Nanobody substitutions at a helical site on L-carnitine dehydrogenase

A glutamate projecting from a helix was the most distinctive residue of this site on L-carnitine dehydrogenase from Alphaproteobacteria, lying where the first two binding loops of the starting nanobody met the target. All structures and binding outcomes described here were computed by a model, and none was measured.

Target sequence: MNDALFQSAFRVLPDWVDYNGHMGDFAYGIAFSRSVTALMEEIGLGEAYRAENQATLYTLEMRIGYQRECHEGDAFTVATRVLAVDAKRMHLYQEMLDESGERLAWCEQVLLHVARKSGKPKAAPFPPVAAAHLQEMEMAQRDIPYPDWLNRRTGLG

Starting nanobody: EVQLLESGGGEVQPGGSLRLSCAASGFTSSSGGMSWYRQAPGKQREWVSHISSVGNTLYAESVKGRFTISRDNAKNTLYLQMSSLRAEDTAVYYCARGMVLEGDFEKVWGQGTLVTVKP

Modelled complex:
């Protein structure tokens, strides 16, 4: 596990399993999304910032690959990597890892910072402190190997 | 078990200073931002300041220039240095950390420490 990655620890909740006792496909999305919520809190884009500034992050793209099943009560970690950041957007790659470090699933997301101006939502630059933090993460994580299967069409280009 | 314990509150005259501490324990992941909030009598809890795991700081407009947030990662402790205190700063001050617990994003709160700025 690379300490440069942002990490959140989880357990598979009872409401997250399907009729077969396996974590359902929707629940993987919940875990990845809640990891982004934790990242937003870390970089100063948490609930207080969003309420004070009438701002949020819109998910523009989300792509999930499912690799291994897991069951109610299983522990896992979501590790989040900043692949790229520009003035208004971030491109994230996340892995869901079991206690042994085996990948259960992965997720690729593109998010847009949006603030209301005159009552209308509009893309807006990240505040400077959050932008700096995202840039620091991207720089620190730059040398982590990039998975060959990751389709680069889900990106900022 | 994640636990947060505030200390350092007390009575102070207007213009005075206080330093609050928040001892954290029970973290299985040591990286994470932490915040101070406050709640004045009869009011909703409001955000005061935030410090990220790498030391980036944010302040509510009402406290900029008067309050300084800091952390000592070796001691797992968060601080709030308050100066130029005013009557409107009277509140119970809470430290908090937003994190995933089990499967939900939750804010873990301390018990609070009372700061009273005398009229």
């Amino acid at each position: 596990m690379n300490d440069a990655l942002f990490q959140s620890a989880f357990r598979v909740l009872p409401d997250w399993v399907d009729y077969n006792g396996h974590m359902g496909d929707f629940a993987y999305g919940i875990a990845f999304s809640r990891s982004v919520t934790a990242l937003m809190e870390e970089i100063g884009l948490g609930e207080a910032y969003r309420a004070e500034n009438q701002a949020t992050l819109y998910t523009l793209e989300m792509r999930i690959g499912y690799q291994r099943e897991c069951h109610e009560g299983d522990a896992f970690t979501v590790a989040t990597r900043v692949l790229a950041v520009d003035a208004k957007r971030m491109h994230l790659y996340q892995e869901m890892l079991d206690e042994s470090g085996e990948r259960l699933a992965w997720c690729e997301q593109v998010l847009l910072h949006v603030a209301r101006k005159s009552g209308k939502p509009k893309a807006a630059p990240f505040p400077p402190v959050a932008a700096a933090h995202l840039q620091e993460m991207e720089m620190a994580q730059r040398d982590i190997p990039y998975p060959d299967w990751l389709n680069r069409r889900t990106g900022l280009g | 078990e994640v636990q947060l314990l505030e200390s350092g509150g007390g009575e102070v005259q207007p213009g005075g200073s206080l330093r609050l501490s928040c001892a954290a324990s029970g973290f299985t992941s040591s990286s994470g931002g932490m915040s101070w909030y406050r709640q004045a009598p009869g009011k909703q809890r409001e955000w005061v300041s935030h410090i990220s795991s790498v030391g980036n700081t944010l302040y509510a407009e009402s406290v900029k220039g008067r309050f300084t947030i800091s952390r000592d990662n070796a001691k797992n402790t968060l601080y709030l240095q308050m100066s130029s205190l005013r009557a409107e700063d009277t509140a119970v001050y809470y430290c908090a950390r937003g994190m995933v617990l089990e499967g939900d994003f939750e804010k873990v709160w301390g018990q609070g420490t009372l700061v009273t700025v005398k009229p």

Numbering runs sequentially along each chain and follows no antibody scheme. At the start, that glutamate, target E42, was hydrogen bonded to binder G33 in CDR1 and S53 in CDR2, while CDR3 lay across the same helix and a neighboring strand. Each variant was made from the best nanobody so far, called the parent, and compared with it.

D104Q, in CDR3, was predicted to be strongly deleterious. The aspartate had formed a salt bridge with target R34, and with glutamine the model could not place the nanobody reliably. An amide can hydrogen bond but carries no charge, so the lost ion pair was the likely cause.

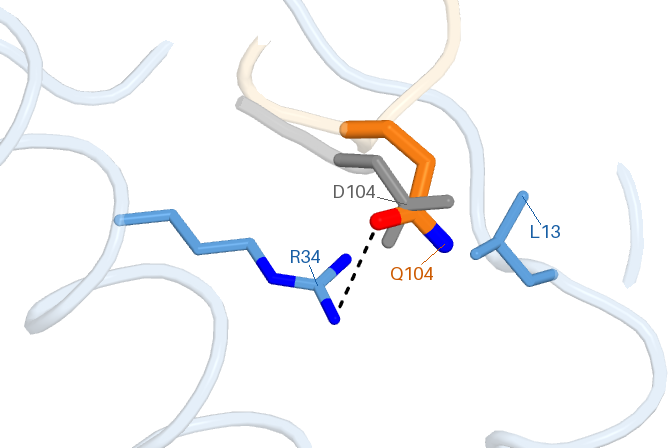
D104Q is shown with the old side chain in gray, the new one in orange, and target L13 and R34 in blue. Dashes in these pictures mark polar contacts in a single prediction; the text counts only contacts that most of the models share.

S53Q, in CDR2, underperformed badly in silico. Serine had hydrogen bonded to target E42 through both backbone and hydroxyl, whereas the variant had no dependable binding mode. Glutamine was probably too long to reproduce that close arrangement.

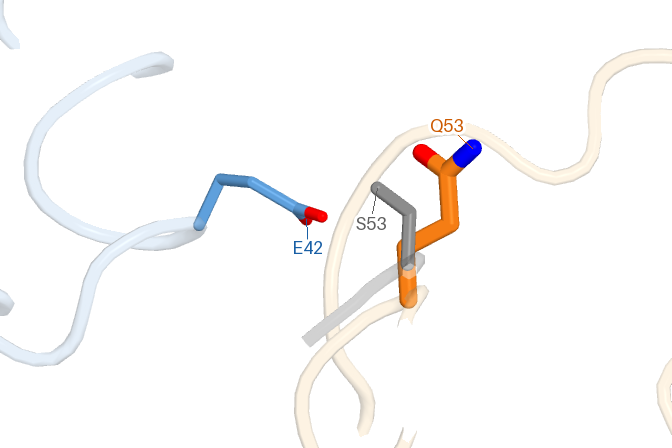
S53Q is shown beside target E42.

E102G, in CDR3, was predicted to be neutral and was not kept. Glutamate and glycine made the same main-chain hydrogen bond with the backbone of target R11, which suggested that the side chain contributed little here.

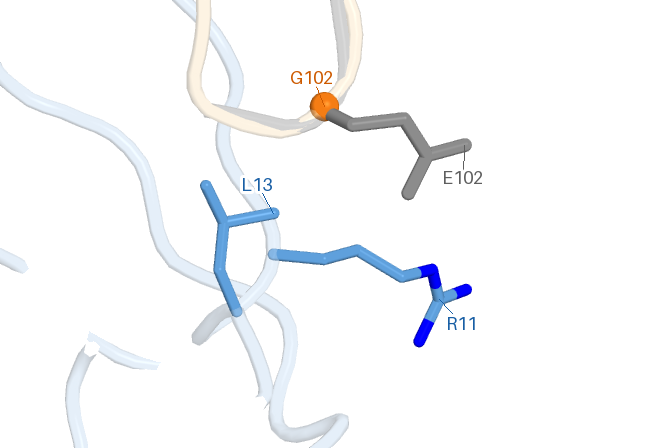
E102G is shown with target R11 and L13.

S52I, in CDR2, was computed to be highly unfavorable. Serine had rested against target E42, and no convincing complex emerged with isoleucine. A branched hydrocarbon may have crowded the carboxylate while offering it no polar partner.

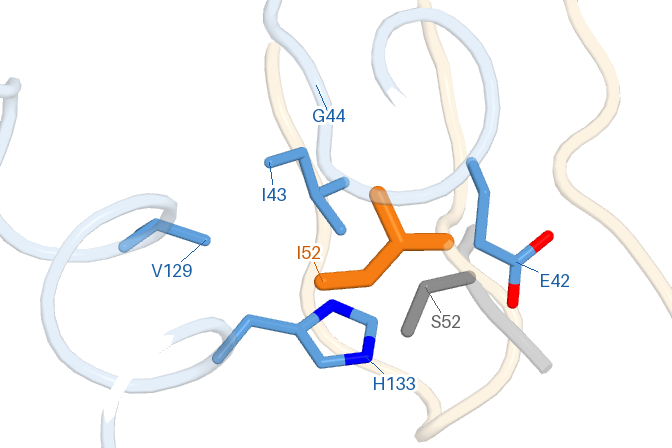
S52I appears among target E42, I43, G44, V129 and H133.

S53R made the nanobody far less likely to bind, by the model. Serine's hydrogen bonds to target E42 gave way to an uncertain placement of the whole binder. Although arginine complements glutamate in charge, it fared like glutamine, implying that a short side chain mattered more.

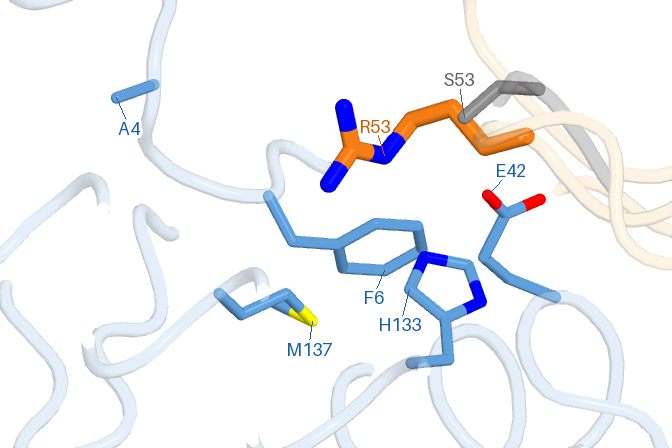
S53R is overlaid on the parent's pose near target F6, E42 and H133.

L58Q, in CDR2, was predicted to be beneficial, and this variant became the parent. Leucine had lain against target G44 and V129, while glutamine retained only the V129 contact in this structure. A polar amide may have suited a partly exposed position, but the contacts alone did not explain the gain.

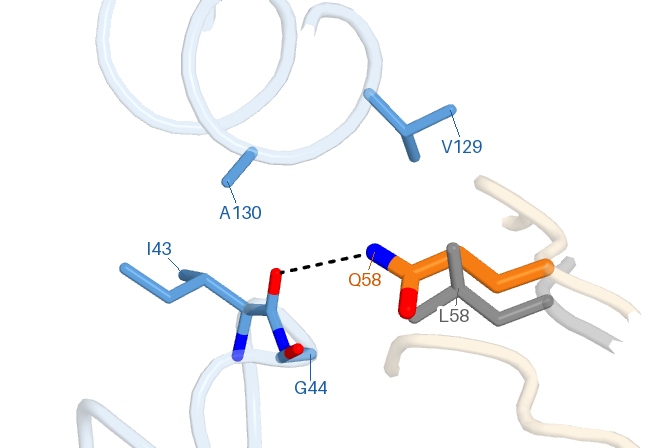
L58Q is shown with target I43, G44, V129 and A130.

E102M underperformed the new parent in silico. Like glutamate, methionine leaned on target R11 and kept the backbone hydrogen bond to it. Since glycine had been tolerated earlier, hydrophobic bulk beside the arginine seemed a likelier cost than the loss of charge alone.

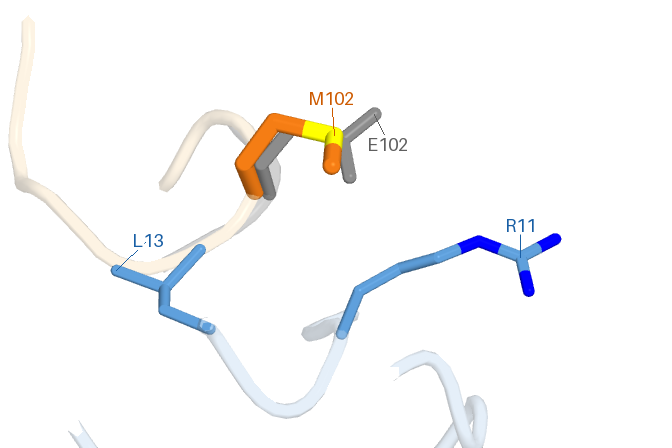
E102M appears next to target R11 and L13.

S29D, in CDR1, was computed to be very unfavorable. Serine had only grazed target Q7, yet with aspartate the model found no trustworthy pose. So slight a contact did not account for the result, and an effect on loop shape or local charge remained conjecture.

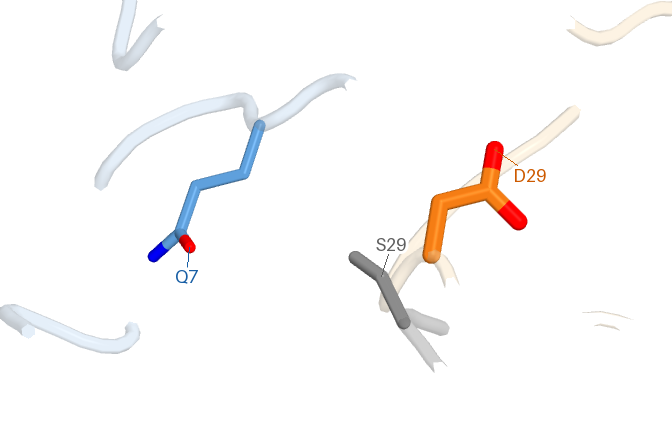
S29D is shown near target Q7.

G103L, in CDR3, was predicted to be severely deleterious. The glycine backbone had hydrogen bonded to target R34, and the leucine variant could not be positioned with confidence. The loop probably needed either the close approach or the unusual backbone angles that glycine allows.

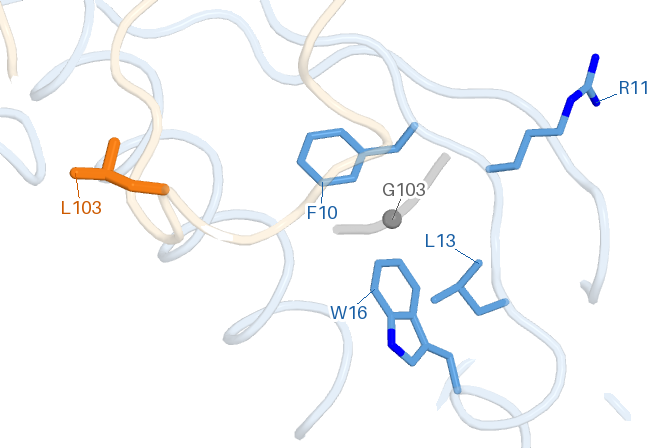
G103L is overlaid on the parent's pose with target F10, R11, L13 and W16.

With S31W, in CDR1, the nanobody was less likely to bind, by the model. In the parent, serine had touched target F6 and Q7 and hydrogen bonded to the Q7 backbone. Tryptophan made no lasting contact, perhaps because its ring could not fit the same space. A salt bridge appeared between binder K107 and target E47 but evidently did not compensate.

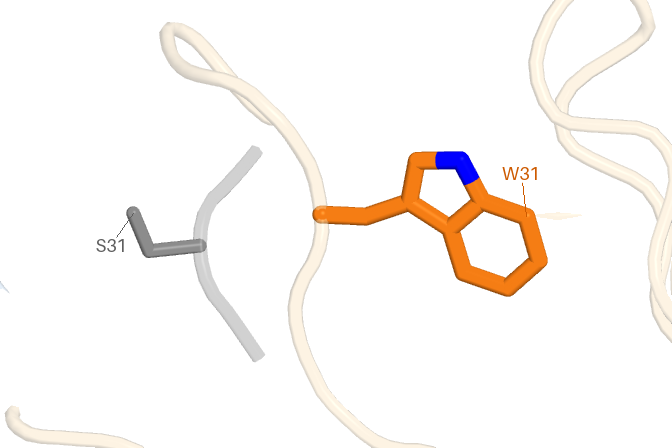
S31W is shown with the parent overlaid on the variant's pose and no target residue close enough to draw.

G33A, also in CDR1, outperformed the parent in silico and was carried forward with L58Q. Alanine preserved the backbone hydrogen bond to target E42 and also nestled against that residue, although binder S31 lost its contacts with target F6 and Q7. The methyl group plausibly filled a small gap or steadied the loop.

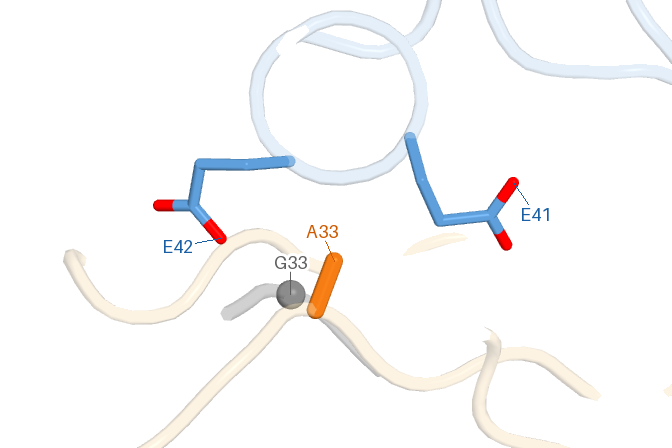
G33A is shown beside target E41 and E42.

E102W was computed to be strongly unfavorable. In this parent, glutamate had formed a salt bridge with target R11. Tryptophan lost it while keeping the packing and the backbone hydrogen bond. Across glycine, methionine and tryptophan, the penalty seemed to grow with hydrophobic size, though each was tested in a different parent.

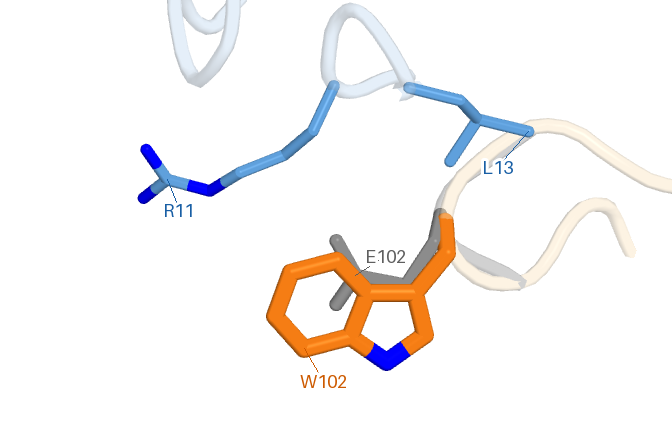
E102W appears with target R11 and L13.

G103R underperformed by a wide margin in silico. Where glycine had offered its backbone to target R34, arginine left the model without a credible complex. Repulsion from target R11 and R34 may have contributed, but the similar result with uncharged leucine pointed to space or backbone geometry.

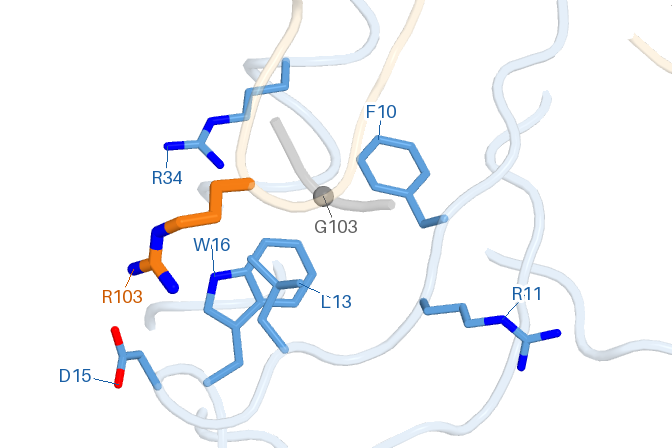
G103R is overlaid on the parent's pose near target R11, D15, W16 and R34.

Q58Y was predicted to be highly deleterious. Tyrosine kept glutamine's contact with target V129, reached target G44 and hydrogen bonded to the backbone of target I43. Elsewhere, binder H50 gained packing against target E41, but binder A33 lost both its hydrogen bond and its packing with target E42. The ring may have shifted the nanobody, adding local contacts at the expense of more valuable ones.

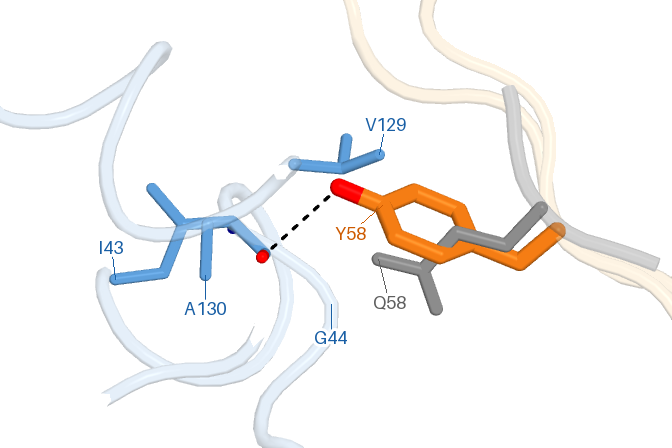
Q58Y appears among target I43, G44, V129 and A130.

D104E was computed to make no appreciable difference, so aspartate stayed. Glutamate maintained the salt bridge with target R34 and added a contact with target L13. Set against the glutamine variant, this suggested that charge counted for more than length.

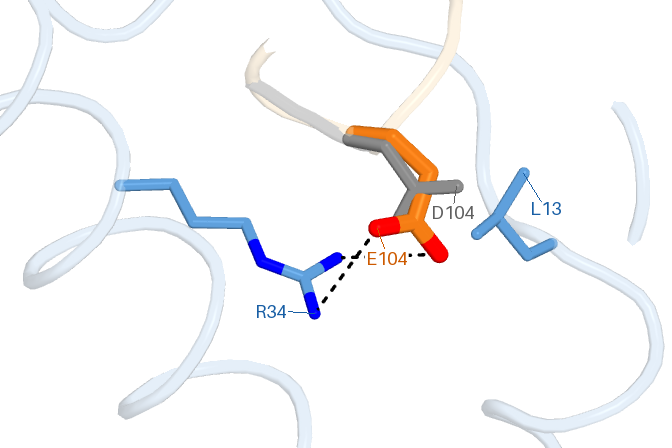
D104E is shown with target L13 and R34.

D104G left the nanobody much less likely to bind, by the model. It removed the carboxylate that had paired with target R34, and the binding mode became uncertain. This further supported the need for an acid at this position.

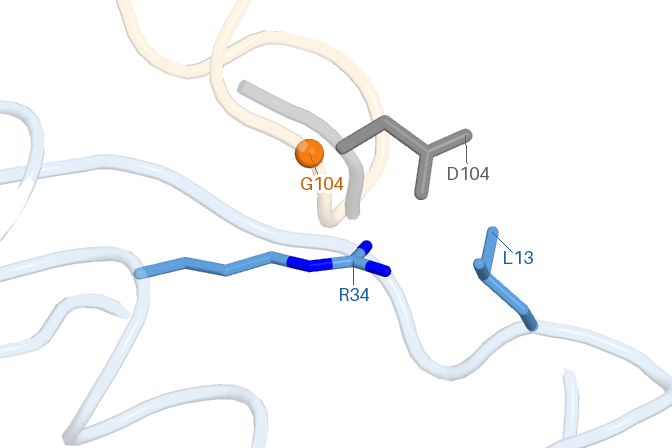
D104G appears beside target L13 and R34.

N56Y, in CDR2, was computed to be favorable and joined the retained substitutions. Asparagine had touched only target V129, whereas tyrosine spread across target V129, A132 and H133 and hydrogen bonded to target E136. The ring apparently suited this helical face, covering it while presenting a hydroxyl to the acid. Binder E102 meanwhile lost its packing against target R11.

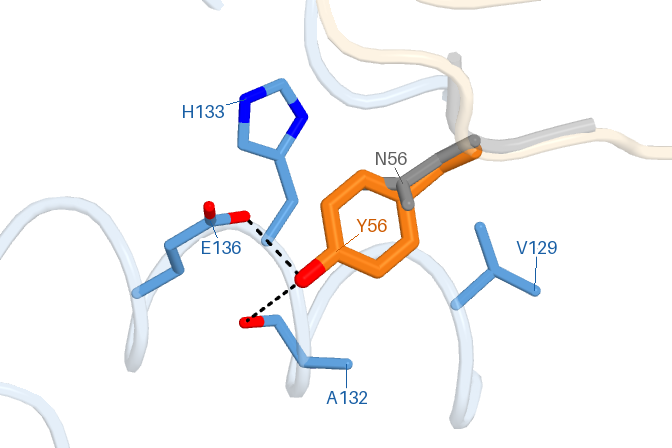
N56Y is shown with target V129, A132, H133 and E136.

A33K was predicted to be strongly deleterious. Alanine had sat against target E42 and hydrogen bonded to it through the backbone, but lysine yielded no reliable complex. A space that accepted a methyl group was probably too small for a long side chain, even one of complementary charge.

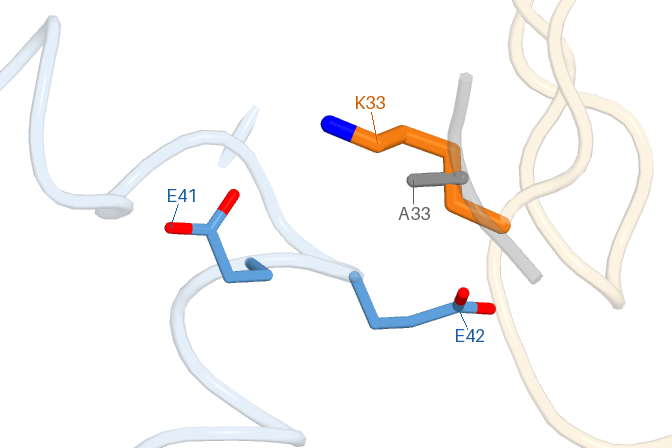
A33K appears next to target E41 and E42.

The best design overall combined G33A, N56Y and L58Q. It far outperformed the starting nanobody in silico, and its interface was predicted with confidence.

Final nanobody: EVQLLESGGGEVQPGGSLRLSCAASGFTSSSGAMSWYRQAPGKQREWVSHISSVGYTQYAESVKGRFTISRDNAKNTLYLQMSSLRAEDTAVYYCARGMVLEGDFEKVWGQGTLVTVKP

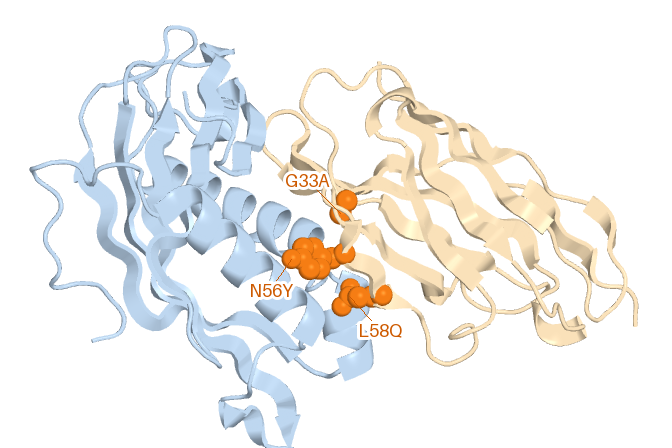
The final complex is shown with the target in pale blue, the binder in pale orange, and the side chains that differ from the start as orange spheres.

Taken together, the predictions favored small residues around target E42: alanine at binder position 33 and serines at 52 and 53. At target R34 they favored glycine at binder position 103 followed by an acid at 104, either aspartate or glutamate. Binder position 102 held target R11 through its backbone and accepted glutamate or glycine. Near target V129, the model preferred tyrosine at binder position 56 and glutamine at 58, which also touched target G44 in the final complex.

Other binder residues supported the interface but were never varied, so their preferences remained unknown. W47 met target A48, H50 hydrogen bonded to the backbone of target E41, V54 touched target H133, V100 lay on target S8 and F10, and F105 covered target T37, A38 and E41.

The predictions argued against larger side chains at binder positions 52, 53 and 103, lysine at 33, hydrophobic bulk at 102 and tyrosine at 58, and they preferred the CDR1 serines to aspartate at 29 or tryptophan at 31. Long basic residues did not help near target E42, where close fit appeared to outweigh charge. Of the positions where an aromatic ring was introduced, only binder position 56, facing the target helix from V129 to E136, was predicted to benefit.